User: The only aromatic residue in this site is a tyrosine, on a mostly helical surface of a chemotaxis phosphatase CheX-like domain-containing protein from Actinomycetes. How does a 71-residue minibinder meet it?

Target: MFLPSAKSVKDVIEATIGRDCEIAAVDKISPVDGAGGMIVTYWDDQAKNQVAILWSPEAAAFVGSAFALLPPLAAKEMAAERDVRIDVIENLVEVCNVVSAVFEHPRNPGVRLNEPYFPLSQAPTELVKHMYQHFDRVDYDLTVDNYGTGKISFVAIG

Starting binder: DEIIDQLSRLFEFVLDNGDRITIDSLKQEIKNIEKILKDAKDDNSPESRRAKELARLVISILKSLLKKKEQ

Predicted starting complex, target first:
């Protein structure tokens, strides 16, 4: 499964939330940076998970808040406390439905949103193991204009 | 900070070597993490919140592994 470039991620997220973003490649997300975040899986037409996205708590707070035009101060508070409200997570799941577009590639199977898991401690252990594998991954800093910076990772799990 | 480093190393170790960890070691690590969470119960600093979220993630994985090994 081919994983998205920084440009593709930027373009799709900006189009989805209607706000400028910056995307920069970084090293693999640390356990502490991902803890309290969200995993979303995407599956093919044979009900096989092919790819997943890991959102740090900060990325979830900022993108989920920006999507619904919630005040930046409220989003920054959620990020600092690492306690993202469930309504903001629900907004992020809607974003994840559209963000599946980043996986469109001639050599990729078609995928659609399967399941969100929030927080990470609620995810199946085998999925968490996949999300932290050393290969078949791209990791980015995601900066949402006026909101802030979080981390987003894409992992091929199929 | 030192707790975050300790938990992060345990997380990576368990993910890489979980099938080789003994039941006794899993039980001891679970007890250690339960103590970390208990000792930090009323600490709401940013550093403590990060450590507690990581601790919750690690203990979830340890408990899942323990259950699997005891089946």
């Amino acid at each position: 499964m081919f994983l998205p470039s920084a440009k593709s991620v930027k373009d799709v997220i900006e189009a989805t939330i209607g706000r400028d973003c910056e995307i920069a490649a970084v090293d693999k997300i640390s356990p502490v940076d991902g803890a309290g975040g969200m995993i979303v899986t995407y599956w093919d037409d044979q009900a096989k998970n092919q790819v997943a996205i890991l959102w740090s708590p900060e990325a979830a707070a900022f993108v989920g808040s920006a999507f619904a035009l919630l005040p930046p101060l409220a989003a920054k508070e959620m990020a600092a406390e690492r306690d993202v409200r469930i309504d903001v997570i629900e907004n992020l799941v809607e974003v994840c439905n559209v963000v599946s577009a980043v996986f469109e590639h001639p050599r990729n199977p078609g995928v659609r949103l399967n399941e969100p898991y929030f927080p990470l401690s609620q995810a199946p252990t085998e999925l968490v193991k996949h999300m932290y594998q050393h290969f078949d991954r791209v990791d980015y800093d995601l900066t949402v204009d006026n909101y802030g910076t979080g981390k987003i990772s894409f992992v091929a799990i199929g | 900070d030192e707790i975050i480093d300790q938990l992060s190393r345990l997380f990576e170790f368990v993910l890489d070597n979980g099938d080789r960890i003994t039941i006794d070691s899993l039980k001891q690590e679970i007890k250690n993490i339960e103590k970390i969470l208990k000792d930090a119960k009323d600490d709401n600093s940013p550093e403590s919140r990060r450590a507690k979220e990581l601790a919750r993630l690690v203990i979830s994985i340890l408990k899942s592994l323990l259950k699997k090994k005891e089946q």

Reply: The structures and outcomes here are all computed, with each effect judged at the interface, and none is measured. That tyrosine, Y132, joins the target's P31 and V128 against binder F11. The binder's first and third helices make the contacts.

User: What does S64→Q do?

Reply: Binder S64, in the third helix, hydrogen-bonds to target T125. With glutamine, predicted binding is stronger, and this becomes the working design. Q64 keeps that bond, adds bonds to the backbone of A123 and T125, and rests against P124 and T125. Its longer reach probably outweighs binder I61 slipping off T125.

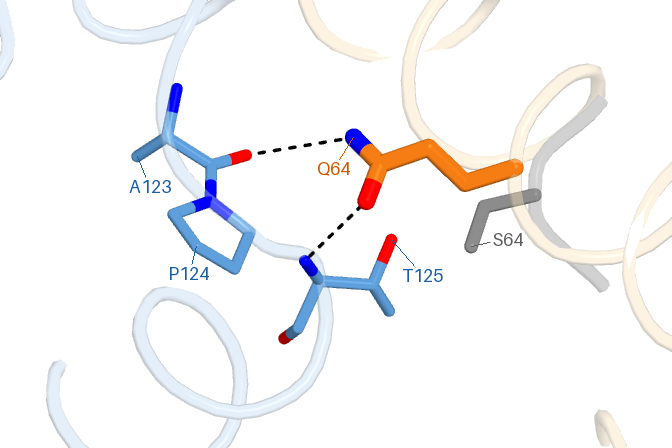
S64→Q beside A123, P124 and T125, with the old side chain gray, the new one orange and target residues blue. The close-ups each come from a single predicted structure, whose polar contacts are dashed; the text counts only contacts that most of the models share.

User: And K68→L?

Reply: Binder K68, further along that helix, has no lasting target contact. Predicted binding is unchanged, so lysine stays. Leucine finds no partner either.

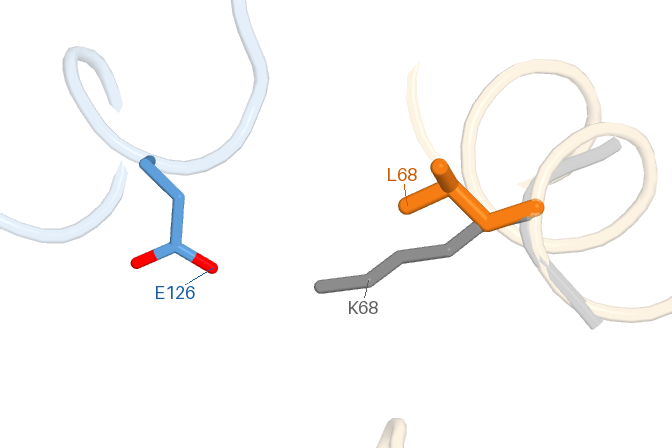
K68→L near target E126.

User: What about S8→E/R49→Y?

Reply: Binder S8, in the first helix, grazes target P31, while R49, in the third, lies against E81. The pair is predicted to strengthen binding and joins the working design. E8 lies against P31 and V32 and hydrogen-bonds to the V32 backbone. Y49 stays on E81, and binder E53 gains contact with R82. The closer fit at position 8 may help, but neither substitution is isolated.

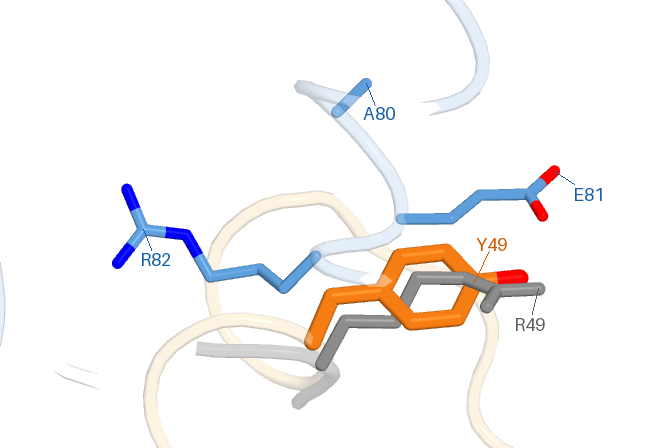
R49→Y beside target A80, E81 and R82.

User: N44→K?

Reply: N44 sits in a binder loop, off the interface. The modelled interaction holds level, and the substitution is dropped. Lysine makes no lasting contact either.

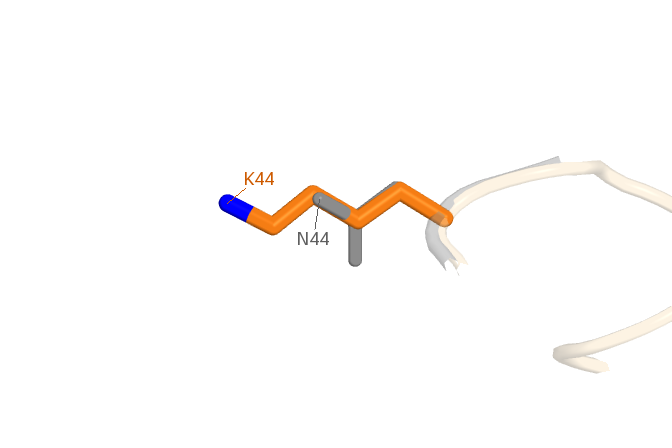
N44→K, with no target residue close enough to draw.

User: How does S25→E/E53→A fare?

Reply: Binder S25, in the second helix, is off the interface; E53, in the third, touches target A35, G36 and R82. Predicted binding is about the same, so neither is kept. E25 has no partner, A53 loses G36, and binder E12 gains a hydrogen bond to Q133.

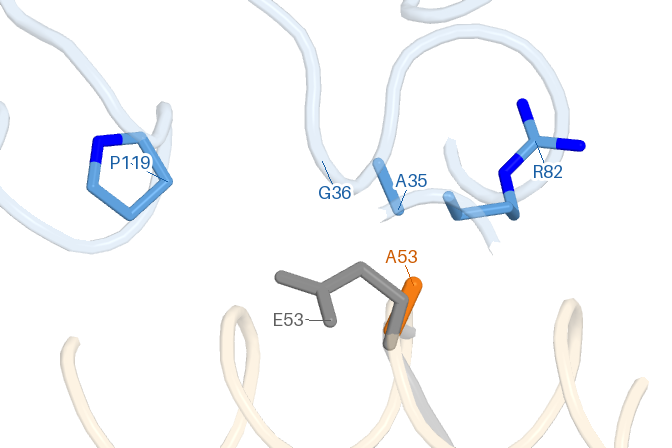
E53→A beside target A35, G36, R82 and P119.

User: And E8→D/L57→V?

Reply: Binder E8 touches target P31 and V32, bonding to the latter's backbone, and third-helix L57 rests on L120. The modelled interaction hardly changes, and the working design stands. D8 preserves glutamate's contacts, while V57 touches A35, L120 and S121. These may offset the loss of binder L15's and D16's hydrogen bonds to K129 and Q133, and of R50's contact with R82.

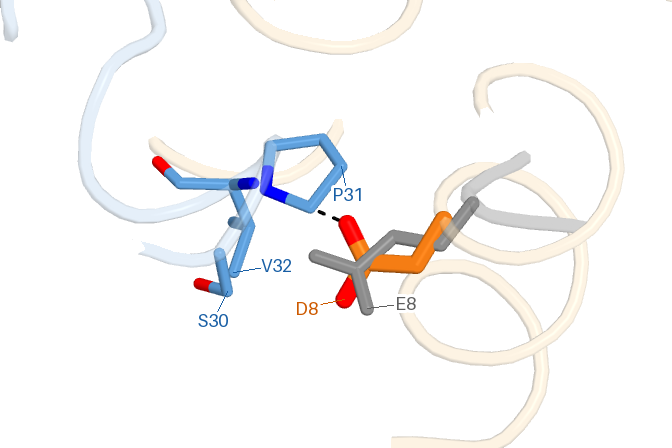
E8→D beside target S30, P31 and V32.

User: What does R50→K do?

Reply: Binder R50, in the third helix, touches target V32 and the like-charged R82 and forms a salt bridge with D33. Lysine leaves predicted binding level and is not adopted. It retains only R82, which suggests the salt bridge contributes little.

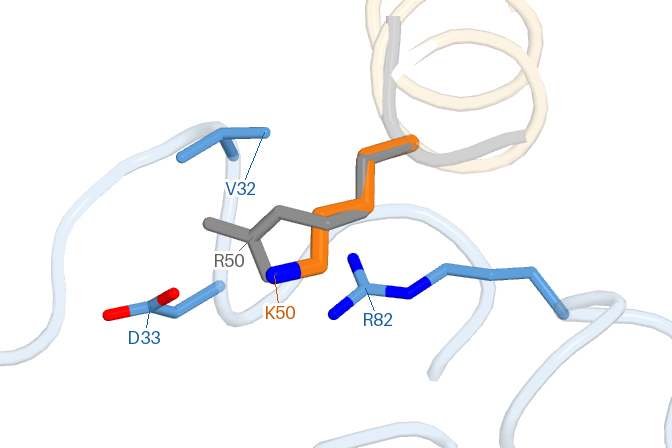
R50→K beside target V32, D33 and R82.

User: E8→P/Q64→D?

Reply: Binder E8 bonds to the backbone of target V32, and Q64 to that of A123 and T125. Predicted binding is much weaker, and the mutant is discarded. P8 only brushes P31 and V32, while D64 keeps just a hydrogen bond to T125. Binder I4 leaves V32, and the bonds to K129 and Q133 disappear. Proline may distort the first helix and aspartate may be too short; either could be responsible.

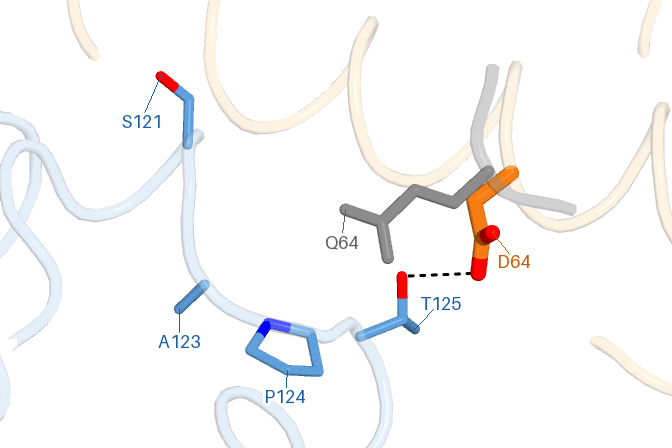
Q64→D beside target S121, A123, P124 and T125.

User: And K38→E?

Reply: Binder K38, in the second helix, has no stable target contact. Reversing its charge has no clear effect on predicted binding, so lysine remains. E38 is equally uninvolved.

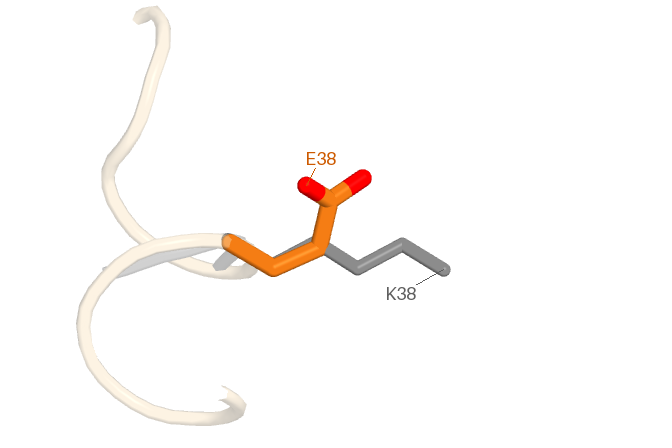
K38→E, with no target residue within drawing range.

User: What about E53→A alone?

Reply: Binder E53 touches target A35, G36 and R82. Predicted binding stays much as it is, and E53 is retained. Alanine still meets A35 and R82, so the charge and the G36 contact appear dispensable.

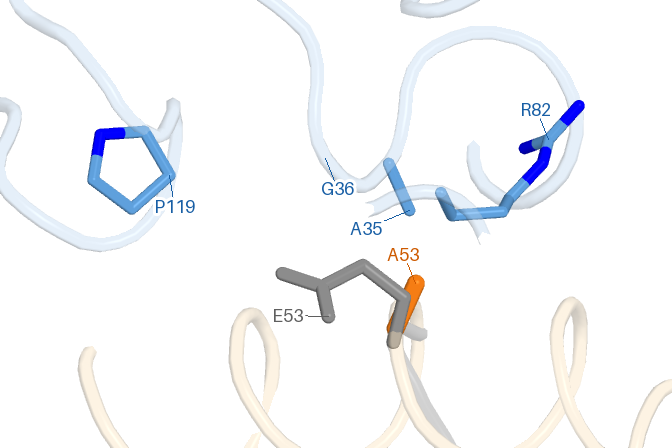
E53→A on its own, near target A35, G36, R82 and P119.

User: E53→L/I61→Y?

Reply: Binder E53 has those same partners, and third-helix I61 skims target T125 and V128. The pair is predicted to diminish binding sharply and is set aside. L53 keeps glutamate's contacts and Y61 presses on T125 and V128, but binder Q64 loses P124 and a hydrogen bond to T125, and L15 loses its bond to K129. The bulky ring may crowd Q64, though leucine could share the blame.

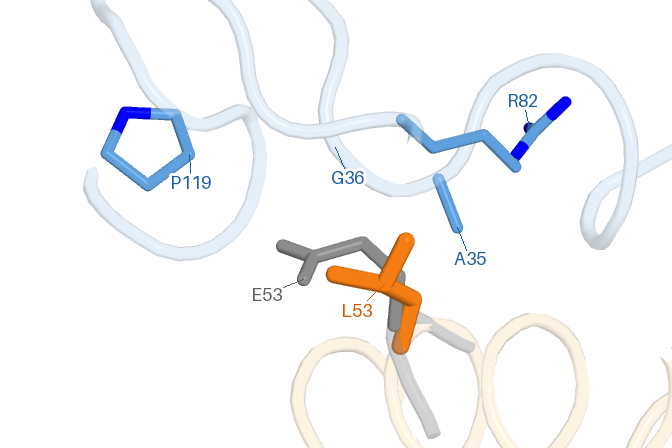
E53→L beside target A35, G36, R82 and P119.

User: How does F11→W/Q64→W fare?

Reply: Binder F11, in the first helix, sits against target P31, V128 and Y132, while Q64 engages A123 through T125. The modelled interaction gets far weaker, and neither substitution is kept. No reliable pose emerges, so the new contacts are unknown. Either tryptophan might be too large for its place.

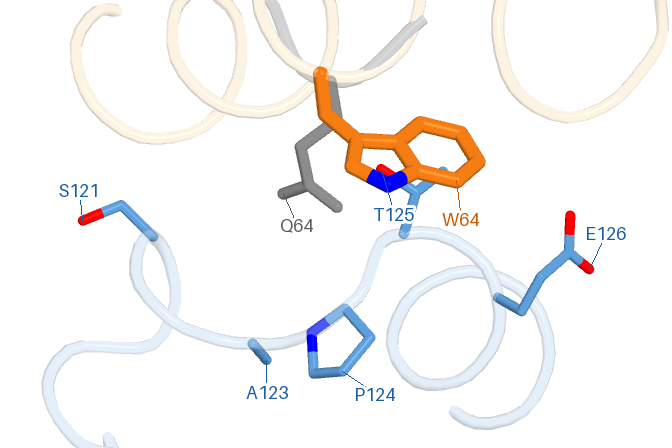
Q64→W laid onto the working design's pose, near target S121, A123, P124, T125 and E126.

User: And Y49→V/L57→I?

Reply: Binder Y49 rests on target E81, and L57 on L120. Together the substitutions are predicted to weaken binding greatly, so both are dropped. V49 touches E81 and R82, I57 touches A35, L120 and S121, and binder S60 stops packing against S121. These contacts do not readily explain so large a loss, and valine at 57 is tolerated in another mutant.

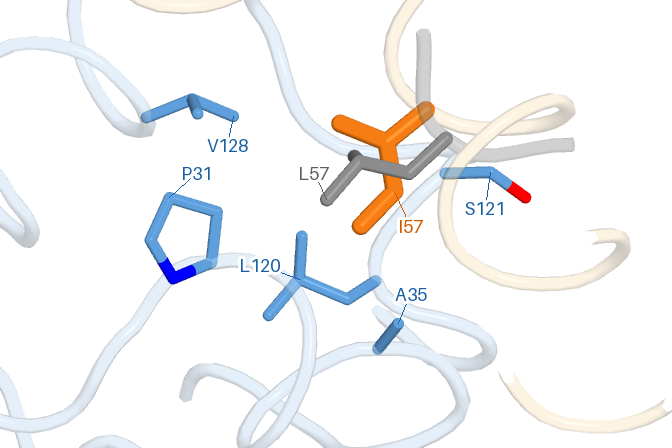
L57→I among target P31, A35, L120, S121 and V128.

User: D16→N?

Reply: Binder D16, in the first helix, hydrogen-bonds to target Q133. Predicted binding is essentially unchanged, and aspartate stays. Asparagine makes the same bond, which evidently needs no charge.

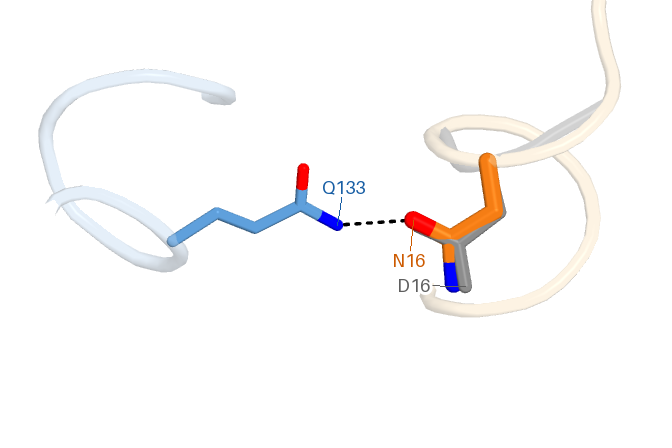
D16→N beside target Q133.

User: What about F11→N/L15→I?

Reply: Binder F11 covers target P31, V128 and Y132; L15, a turn along, lies against K129 and bonds to it through its own backbone. Predicted binding is far weaker, and the working design stands. The model cannot place this mutant with confidence. A small polar residue plausibly fails to cover F11's nonpolar patch, though this pair cannot separate the effects.

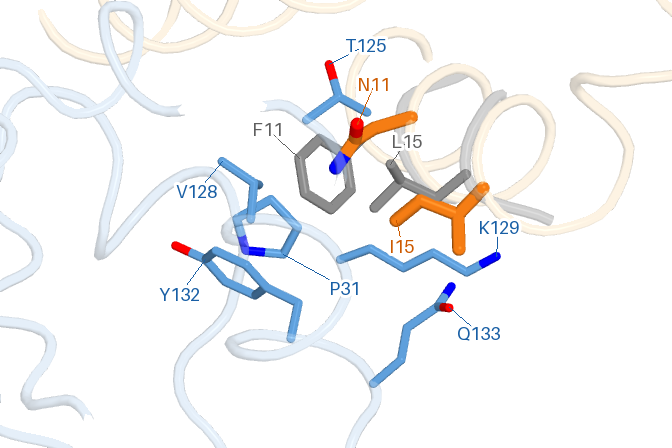
F11→N/L15→I laid onto the working design's pose, near target P31, T125, V128, K129, Y132 and Q133.

User: And E53→T/L54→V?

Reply: Binder E53 touches target A35, G36 and R82, and its neighbour L54 touches P31 and V32. The modelled interaction gets weaker, so neither is adopted. T53 loses G36 but hydrogen-bonds to R82, V54 keeps leucine's partners, and binder E8 gains a bond to S30. The contacts leave the result unexplained; adjacent beta-branched residues may suit the helix poorly.

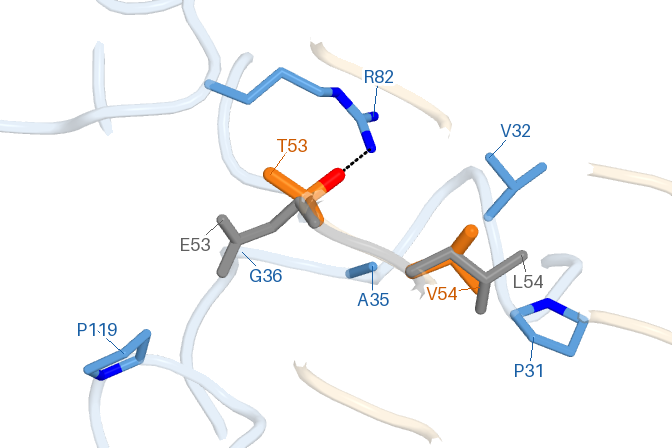
E53→T/L54→V beside target P31, V32, A35, G36, R82 and P119.

User: What does E53→A/L57→E do?

Reply: Binder E53 meets target A35, G36 and R82, and L57 meets L120. This mutant is predicted to weaken binding and is not carried forward. E57 touches A35 and L120 and hydrogen-bonds to G36 and S121. Binder D16 gains a salt bridge to K129, but L15's bond there is lost, and S60 lets go of S121. Since E53→A alone is neutral, E57 is the likely cause, perhaps because burying a charge costs more than its bonds repay.

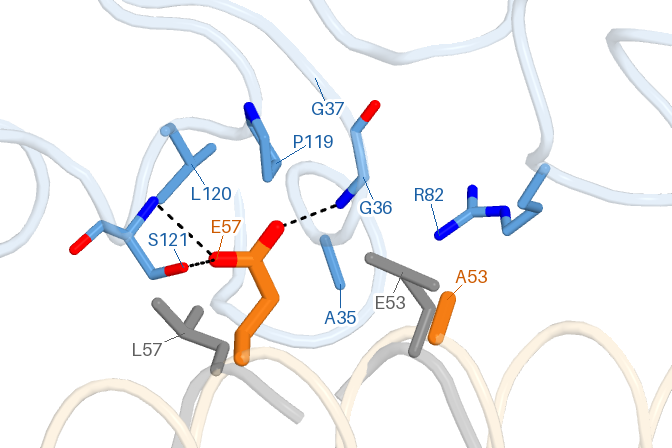
E53→A/L57→E beside target A35, G36, G37, R82, P119, L120 and S121.

User: And E8→Q/L15→I?

Reply: Binder E8 engages target P31 and V32, and L15 engages K129. Predicted binding holds steady, and neither is kept. Q8 reproduces glutamate's contacts, while I15 touches K129 and Q133 and shifts its backbone bond to Q133. Tolerance of isoleucine here points to F11→N as the likelier problem in the earlier pair.

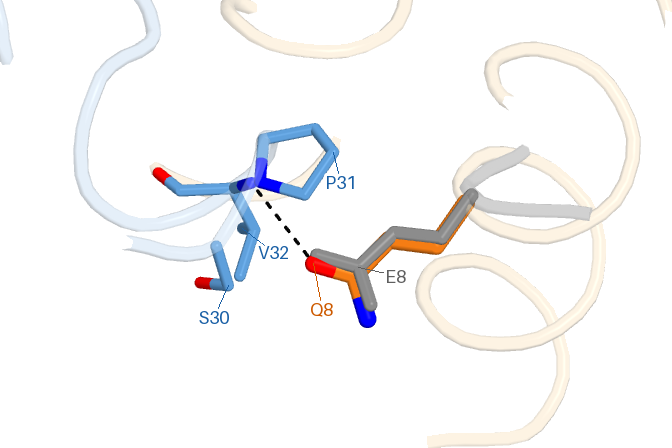
E8→Q beside target S30, P31 and V32.

User: Which design comes out best overall?

Reply: The one carrying S8→E/R49→Y/S64→Q. Its predicted binding is much stronger than the start's, with a confidently modelled interface.

Final binder: DEIIDQLERLFEFVLDNGDRITIDSLKQEIKNIEKILKDAKDDNSPESYRAKELARLVISILKQLLKKKEQ

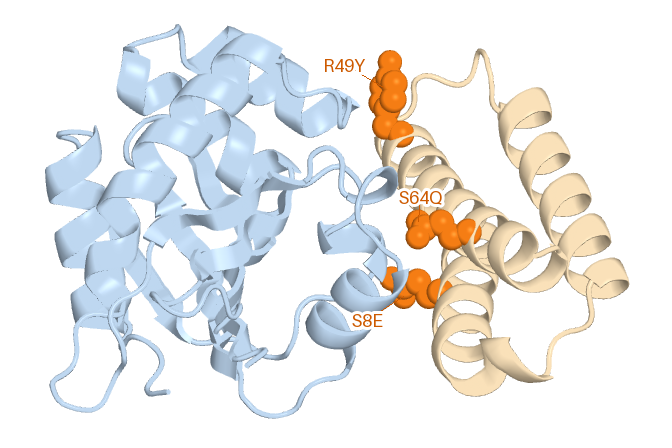
The final complex, target pale blue and binder pale orange, with side chains that differ from the start as orange spheres.

User: So what does this target want from a binder?

Reply: The predictions favor glutamine at binder position 64, long and polar enough to reach the target backbone at A123 and T125. They favor nonpolar cover over P31, V32, L120, V128 and Y132, supplied by the binder's F11, L54 and L57. At position 8, glutamate, aspartate and glutamine all bond to the V32 backbone. Y49 against E81 belongs to the best design, though its own share is unknown. The binder's charges at 16, 50 and 53 seem optional, and substitutions away from the interface bring no predicted gain.

The predictions argue against a charge at 57 and, less firmly because the evidence comes from paired substitutions, against proline at 8, replacing F11, a bulky ring at 61, aspartate or tryptophan at 64, and beta-branched pairs at 49 and 57 or at 53 and 54.